# Fitting a helical minibinder to a WG repeat-containing protein

This site asks a binder to cover aromatic and aliphatic side chains while accommodating the charges scattered among them. It is a patch of strands and loops on a WG repeat-containing protein from *Chryseobacterium fistulae*, and a 94-residue minibinder meets it mainly with its second and third helices.

Target sequence: MCKNEFKQQQYQAYIMNGFYGIINKSTFVNAYDYKQFQIYPQYQYLHIMEGDDVSNPMIVASQNDLFGVIDIHDNVIIPFEYEDIKRNFSWKLGKMFEVSKDGKSYFYIDSHNQAY

Starting binder: HLKLEFDEDFETLKPVYDFAKELKEEVKEIEKEEKKSGEKKVSKESFDILKNKLAILLAEVEFAIKEGKDPARKLKFAKKRLEFIYDDAKMVLN

Predicted structure:
Amino acid sequence: MCKNEFKQQQYQAYIMNGFYGIINKSTFVNAYDYKQFQIYPQYQYLHIMEGDDVSNPMIVASQNDLFGVIDIHDNVIIPFEYEDIKRNFSWKLGKMFEVSKDGKSYFYIDSHNQAY
Amino acid sequence: HLKLEFDEDFETLKPVYDFAKELKEEVKEIEKEEKKSGEKKVSKESFDILKNKLAILLAEVEFAIKEGKDPARKLKFAKKRLEFIYDDAKMVLN
């Protein structure tokens, strides 16, 4: 039994025509059928966060040159209002993000967009 | 364990490409050492996921360099993706 491994093995970011979407690795056959996308390619950037909830992970995304966070169902969790977003901490209750609105001053938010 | 450190502020796409390539080679070296030693701390699947993430990033950055469109935007997102892949690698390999 291996001790270190990725937990997220179902969903994968997929780029098409310069835009990012999400596919389910076990069911995706080809890009000609738009219905095969879990999230159709539409974002400038996607990164699926590694975490405990593999069935509905948080996903760092970018739209209109701003970062936010979405879920696997394309629901917005953190609005696209940040110039930059970093992951500096791991909390058991929720991923903490270090964000900036101007790319210079940084502060922490939780997964509900509450500043700390 | 991962020796490469991510603390550079990349100014163009080429250094991003070069770092991603170095990281991919280090991932391969660590996998090779685990096979040779017989100590399997990391699953084959996790090594494959890391290598695949880096292969995709390398292909994206190479295409961005060749296309030459919107280099500042491409650099912004390439750096961010590399940063998160590096964090993934540290989590799995360290």

All structures and binding effects described here are computed predictions, not measurements. Every replacement is in the binder, and each design is built on and compared with the template, the best design up to that point.

## 1. Leu57Arg

Leu57, in helix 2, has no steady contact with the target. Replacing it with arginine is predicted to be severely damaging, and no reliable bound arrangement emerges. The contacts do not explain this, though a long, charged side chain may fit poorly where leucine sat.

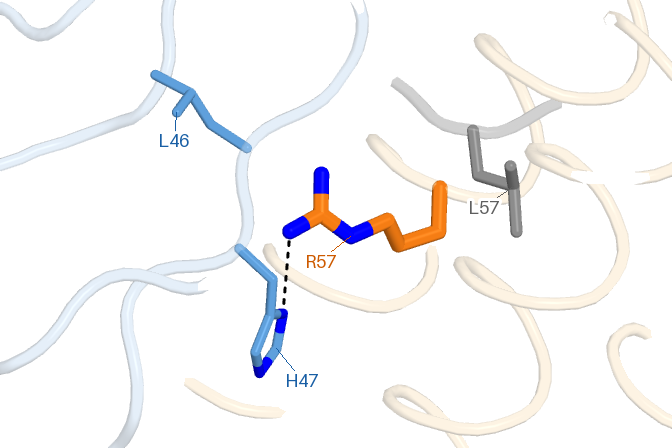
Leu57Arg near target Leu46 and His47, with the old side chain gray, the new one orange and target residues blue. Only one of the repeated predictions is pictured each time, with dashes for its possible hydrogen bonds; the text counts only contacts that most of the models share.

## 2. Asp88Asn

Asp88, in helix 3, rests against target Phe6. Asparagine here is expected to hurt badly, leaving the binder's placement uncertain. The two side chains are nearly the same size, so I suspect the carboxylate matters, although the Phe6 contact does not show why.

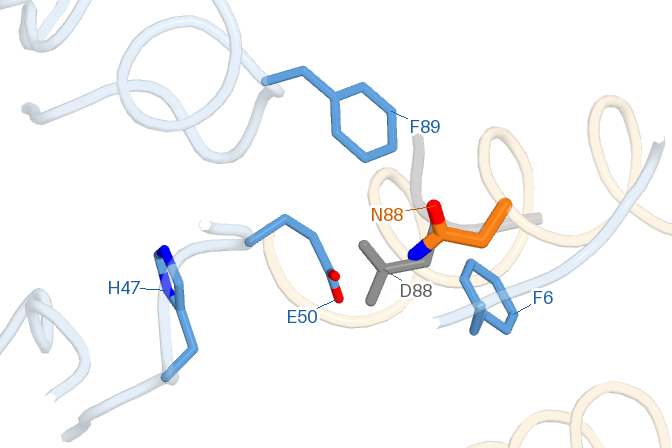
Asp88Asn with target Phe6, His47, Glu50 and Phe89.

## 3. Phe84Ile

From helix 3, Phe84 lies against target His47, Met49 and Val60. The predicted effect of isoleucine is strongly damaging. It keeps His47 and touches target Arg87, but loses Met49 and Val60. A short, branched side chain probably cannot span the hydrophobic patch that the ring covers.

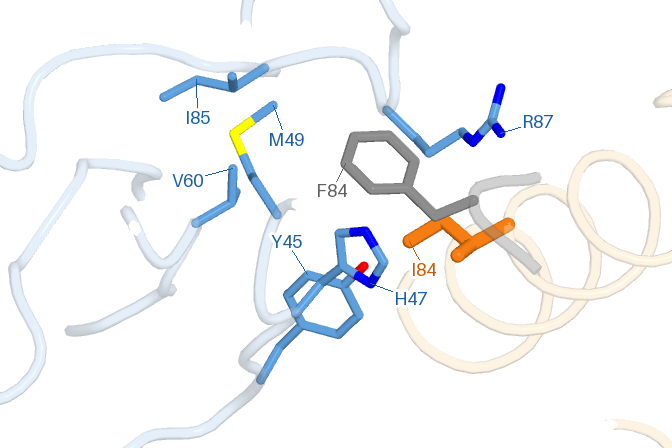
Phe84Ile with target Tyr45, His47, Met49, Val60, Ile85 and Arg87.

## 4. Lys76Asp

Lys76, also in helix 3, forms a salt bridge with target Glu83, hydrogen-bonds to the backbone of target Asp65 and lies along target Phe67. Reversing its charge is expected to hurt greatly, and the model settles on no convincing complex. Aspartate would give up the lysine's reach and bring negative charge into an already acidic neighborhood.

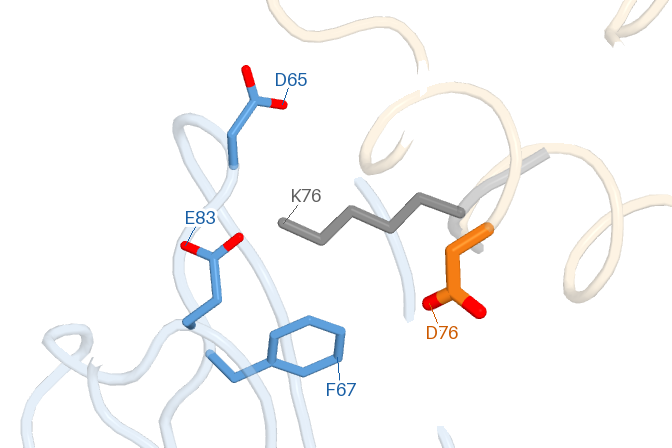
Lys76Asp with target Asp65, Phe67 and Glu83.

## 5. Lys41Glu

Lys41 sits in a loop, where its backbone hydrogen-bonds to that of target Asn4. Glutamate is predicted to be tolerated, with essentially no change. It only grazes target Met1, Lys3 and Asn4, suggesting that this peripheral contact contributes little. The starting design remains the template.

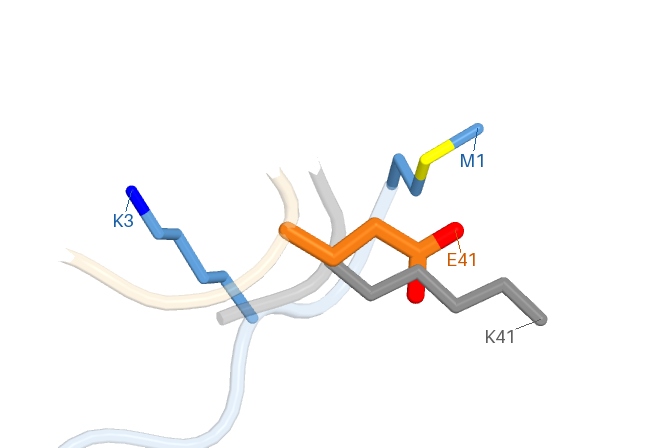
Lys41Glu beside target Met1 and Lys3.

## 6. Glu60Asp and Met91Lys

Glu60, in helix 2, touches and hydrogen-bonds to target Tyr20, while Met91, in helix 3, contacts target Phe6 and Glu50. Together the replacements are predicted to be very damaging, with no dependable binding arrangement. Aspartate may fall short of the tyrosine, or lysine's charge may sit badly beside Phe6; this design cannot separate the two.

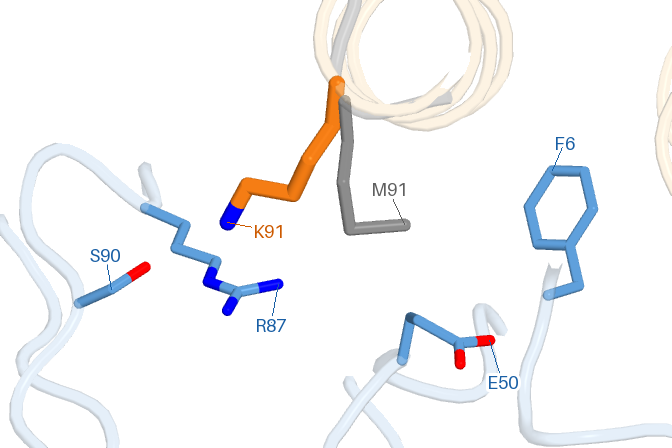
Met91Lys, laid onto the template's pose, with target Phe6, Glu50, Arg87 and Ser90.

## 7. Val42Ile and Lys76Leu

The loop residue Val42 brushes target Cys2 and Asn4, and Lys76 engages target Asp65, Phe67 and Glu83. This pair is expected to hurt. Ile42 only skims Asn4, Leu76 hardly reaches Glu83, and binder Arg81 loses its hydrogen bond to the backbone of target Leu46. The missing lysine interactions are the likelier cause, though neither replacement is tested alone.

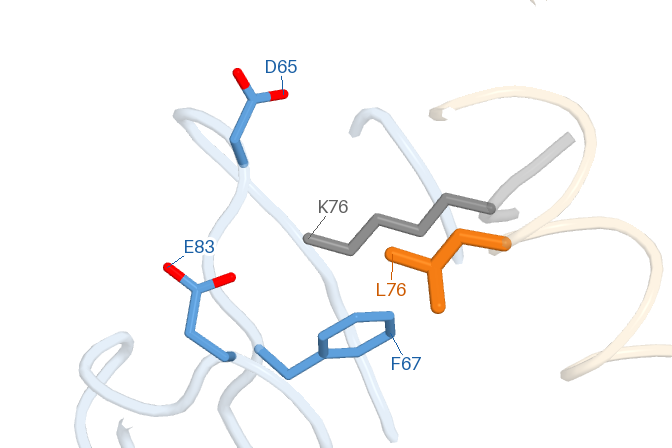
Lys76Leu with target Asp65, Phe67 and Glu83.

## 8. Lys41Gln and Lys76Phe

Here glutamine replaces the loop lysine whose backbone meets target Asn4, and phenylalanine replaces the lysine that pairs with target Glu83. The combination is predicted to be severely damaging and yields no trustworthy pose. Since position 41 accepts glutamate, suspicion falls on position 76, where a ring could touch target Phe67 but cannot supply a salt bridge.

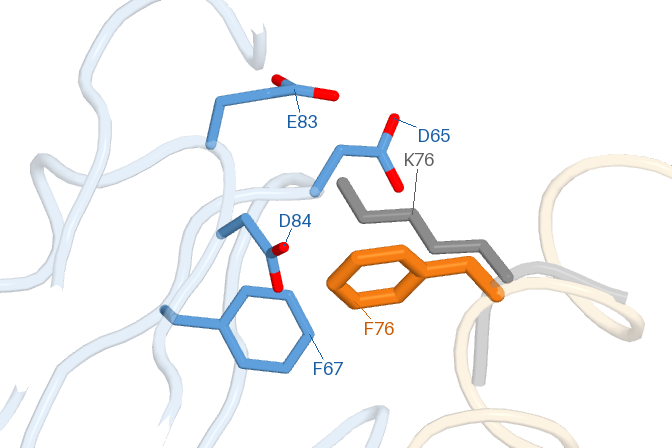
Lys76Phe, laid onto the template's pose, with target Asp65, Phe67, Glu83 and Asp84.

## 9. Ile49Asp

Ile49, in helix 2, leans on target Phe6 and Gln9. An aspartate is predicted to be damaging. Those contacts disappear, and both Asp49 and binder Asp88 now lie close to target Glu50. The design apparently trades nonpolar packing for repulsion between carboxylates.

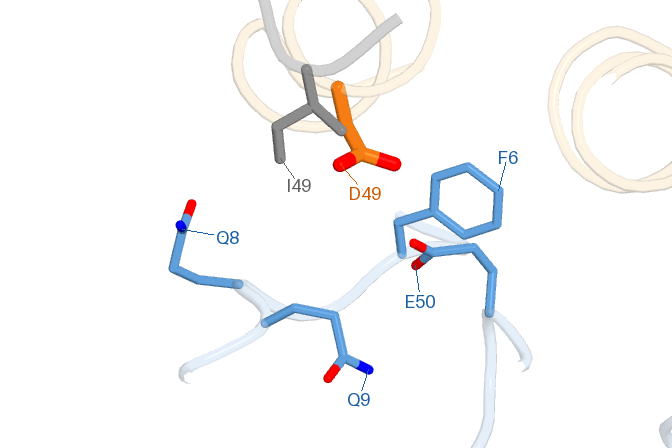
Ile49Asp with target Phe6, Gln8, Gln9 and Glu50.

## 10. Ser46Ala

Ser46, in helix 2, touches target Phe6 and hydrogen-bonds to its backbone. Removing the hydroxyl is predicted to be tolerated, with no clear gain, so the template stands. Alanine still touches Phe6, while binder Lys53 picks up target His47, the backbone of Ile48 and a salt bridge with Glu50. The serine's hydrogen bond may be dispensable, or these contacts may compensate for it.

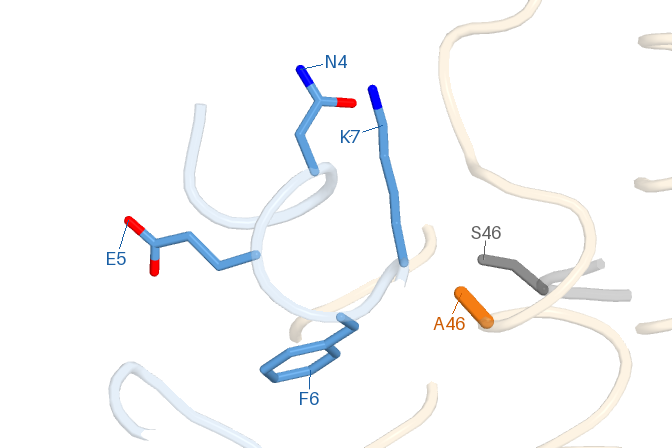
Ser46Ala with target Asn4, Glu5, Phe6 and Lys7.

## 11. Arg81Ser

Arg81 extends from helix 3 across target Tyr20 and Tyr45, hydrogen-bonding to Tyr20 and to the backbone of target Leu46. Serine is predicted to be advantageous, and this design becomes the template.

Ser81 retains only the Tyr45 contact, and binder Glu60 loses its hydrogen bond to Tyr20. Elsewhere, binder Lys53 meets target His47, binder Glu45 meets target Gln9, and binder Lys41 forms a backbone hydrogen bond with target Lys3. Perhaps the bulky arginine hinders the seating of the helices by more than its own bonds repay.

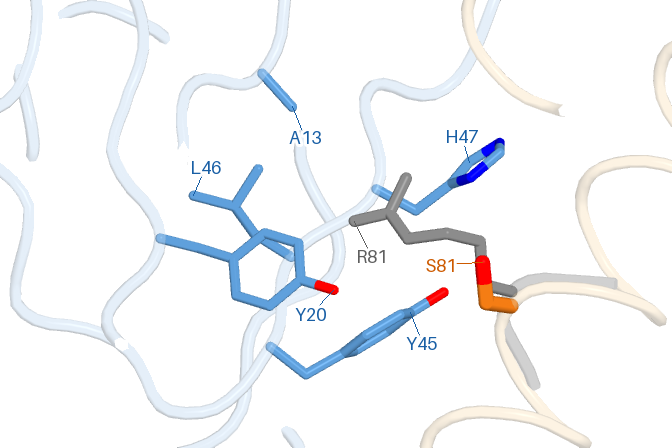
Arg81Ser with target Ala13, Tyr20, Tyr45, Leu46 and His47.

## 12. Ile49Val and Leu57Arg

In the Ser81 template, Ile49 contacts target Phe6 and Gln9, and Leu57 still has no steady partner. Changing both is expected to hurt substantially. Val49 keeps Phe6 alone, and Arg57 hydrogen-bonds to target His47. Binder Ile56 and Ser81 gain contacts, but the binder's loop loses its hold on target Cys2, Lys3 and Asn4. Design 1 makes the arginine the stronger suspect.

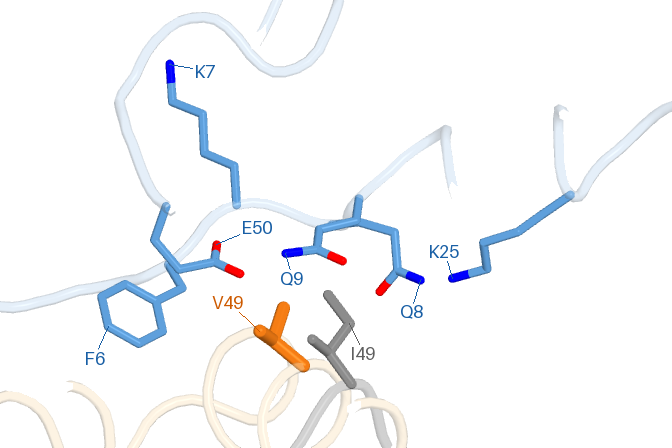
Ile49Val with target Phe6, Lys7, Gln8, Gln9, Lys25 and Glu50.

## 13. Ser46Tyr and Lys80Ile

Ser46 sits against target Glu5 and Phe6, bonding to the latter's backbone. Lys80, in helix 3, runs along target Tyr45 and Phe67, pairs with target Asp84 and hydrogen-bonds to the backbone of target Ile85. The double replacement is predicted to be highly damaging, and no credible complex forms in the model. Tyrosine may crowd the target's loop, and isoleucine cannot make the lysine's polar bonds; either could be responsible.

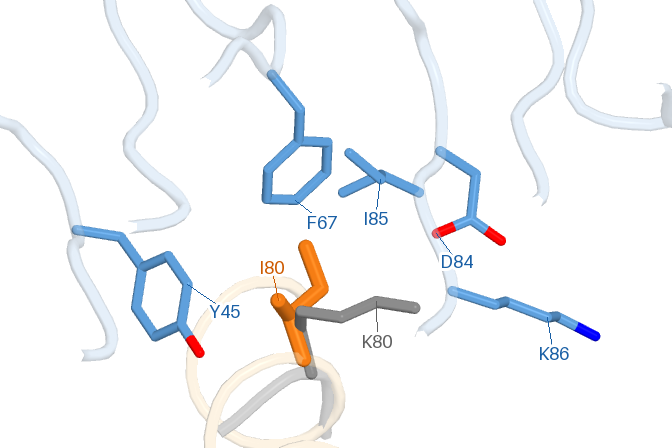
Lys80Ile, laid onto the template's pose, with target Tyr45, Phe67, Asp84, Ile85 and Lys86.

## 14. Lys40Glu

Lys40, in the loop, makes only glancing contact with target Cys2 and Lys3. This charge reversal is predicted to be neutral, and it is not carried forward. Glu40 just brushes Lys3. Binder Ser43 exchanges its Cys2 contact for a hydrogen bond to target Glu5, and binder Lys41 loses its backbone bond to Lys3. This edge seems able to rearrange at little cost.

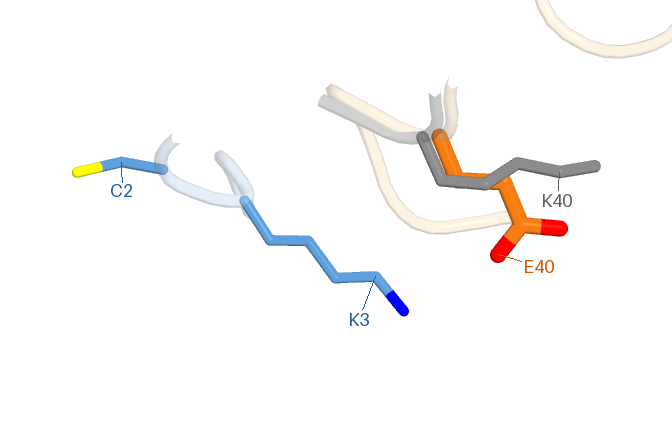
Lys40Glu beside target Cys2 and Lys3.

## 15. Asp88Asn

In the current template, Asp88 touches target Phe6, hydrogen-bonds to target His47 and forms a salt bridge with target Arg87, while lying near the like charge of target Glu50. Asparagine is again expected to hurt badly, and the bound arrangement becomes unreliable. Pairing with Arg87 may outweigh repulsion from Glu50, though the starting design is just as sensitive without showing that bridge.

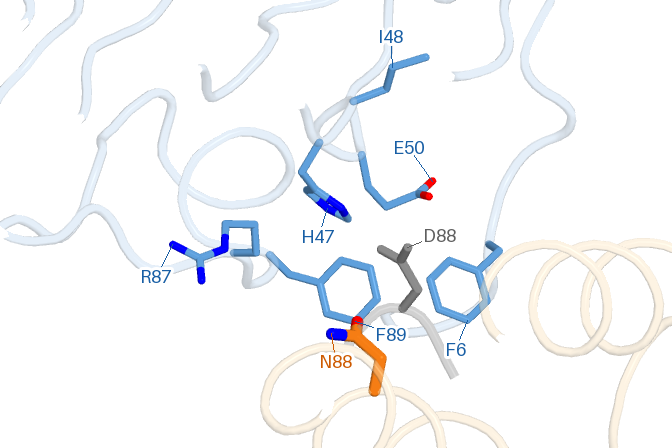
Asp88Asn with target Phe6, His47, Ile48, Glu50, Arg87 and Phe89.

## 16. Leu57Arg

Leu57, which lacks a lasting target contact, is now replaced alone in the Ser81 template. Once more, arginine is predicted to be strongly damaging. It merely grazes target Leu46 and His47; binder Ser81 gains a hydrogen bond to target Tyr45, while the loop contacts with target Cys2, Lys3 and Asn4 vanish. Arginine could thus account for design 12 by itself, perhaps by disturbing the binder's own packing or burying a poorly compensated charge.

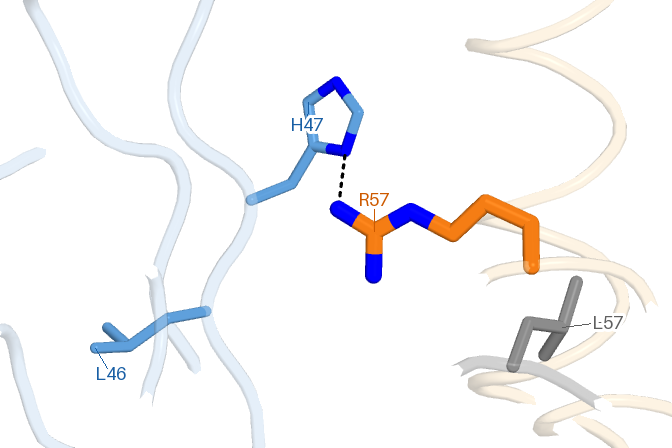
Leu57Arg near target Leu46 and His47.

## 17. Ile49Val and Ile56Phe

Ile49 rests on target Phe6 and Gln9, while Ile56, further along helix 2, scarcely reaches target Gln12, Ala13 and Ile15. The pair is expected to help greatly, and this design becomes the template.

Val49 contacts target Phe6 and Glu50, and Phe56 lies against Ala13 and Ile15. Binder Glu60 regains its packing and hydrogen bond with target Tyr20, and the backbone of binder Ser81 bonds to target Tyr45. The ring plausibly covers nonpolar surface that isoleucine leaves open, but neither replacement is tested alone, so they share the credit. The loop contacts with target Cys2, Lys3 and Asn4 are lost here too, so their loss is unlikely to explain designs 12 and 16.

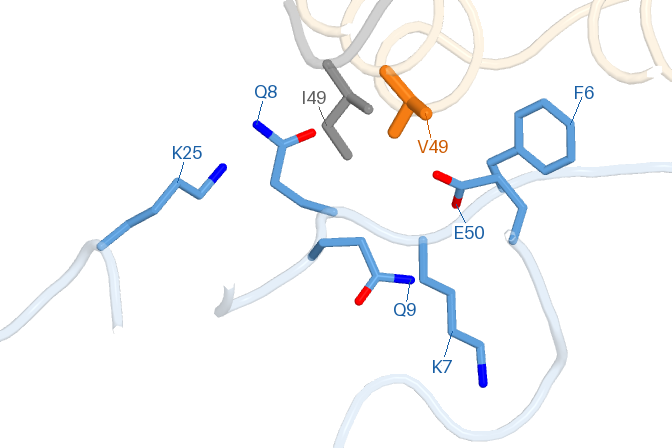
Ile49Val with target Phe6, Lys7, Gln8, Gln9, Lys25 and Glu50.

## What the target asks of a binder

Design 17 is the best overall, carrying Ile49Val, Ile56Phe and Arg81Ser. Its modelled interface is confident, and it is predicted to bind far better than the starting design.

Final binder: HLKLEFDEDFETLKPVYDFAKELKEEVKEIEKEEKKSGEKKVSKESFDVLKNKLAFLLAEVEFAIKEGKDPARKLKFAKKSLEFIYDDAKMVLN

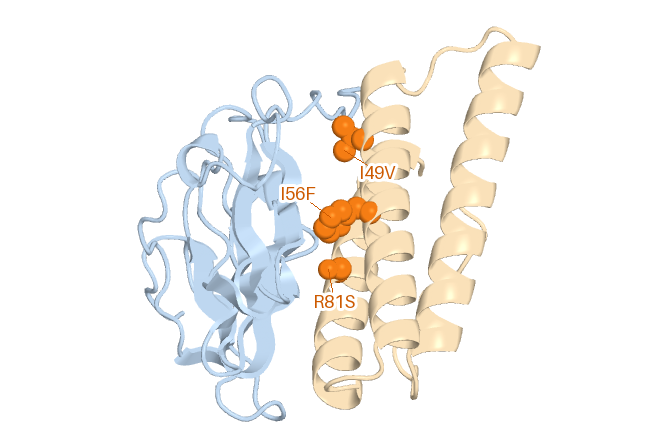
The final complex, with the target pale blue, the binder pale orange and side chains that differ from the start as orange spheres.

Along helix 3, the predictions favor phenylalanine at binder position 84 over target His47, Met49 and Val60, aspartate at 88 near target Arg87, and a small serine at 81 beside target Tyr45. They also favor lysine at 76, which, like Lys80, lays its aliphatic stem on aromatic surface and presents its charge to a target carboxylate. Binder Phe77 covers target Tyr45 and Phe67, and binder Arg73 pairs with target Asp65, though neither is varied.

Along helix 2, the favored combination is valine at 49 against target Phe6 and phenylalanine at 56 against target Ala13 and Ile15. Position 46 accepts serine or alanine, while binder Lys53 and Glu60 reach target Glu50 and Tyr20, respectively. Loop positions 40 and 41 appear permissive.

The predictions argue against arginine at 57, an acid at 49, isoleucine at 84, and giving up the charge at 76 or 88. Overall they favor nonpolar cover for the target's hydrophobic patches, complementary charges around them, and little bulk at position 81.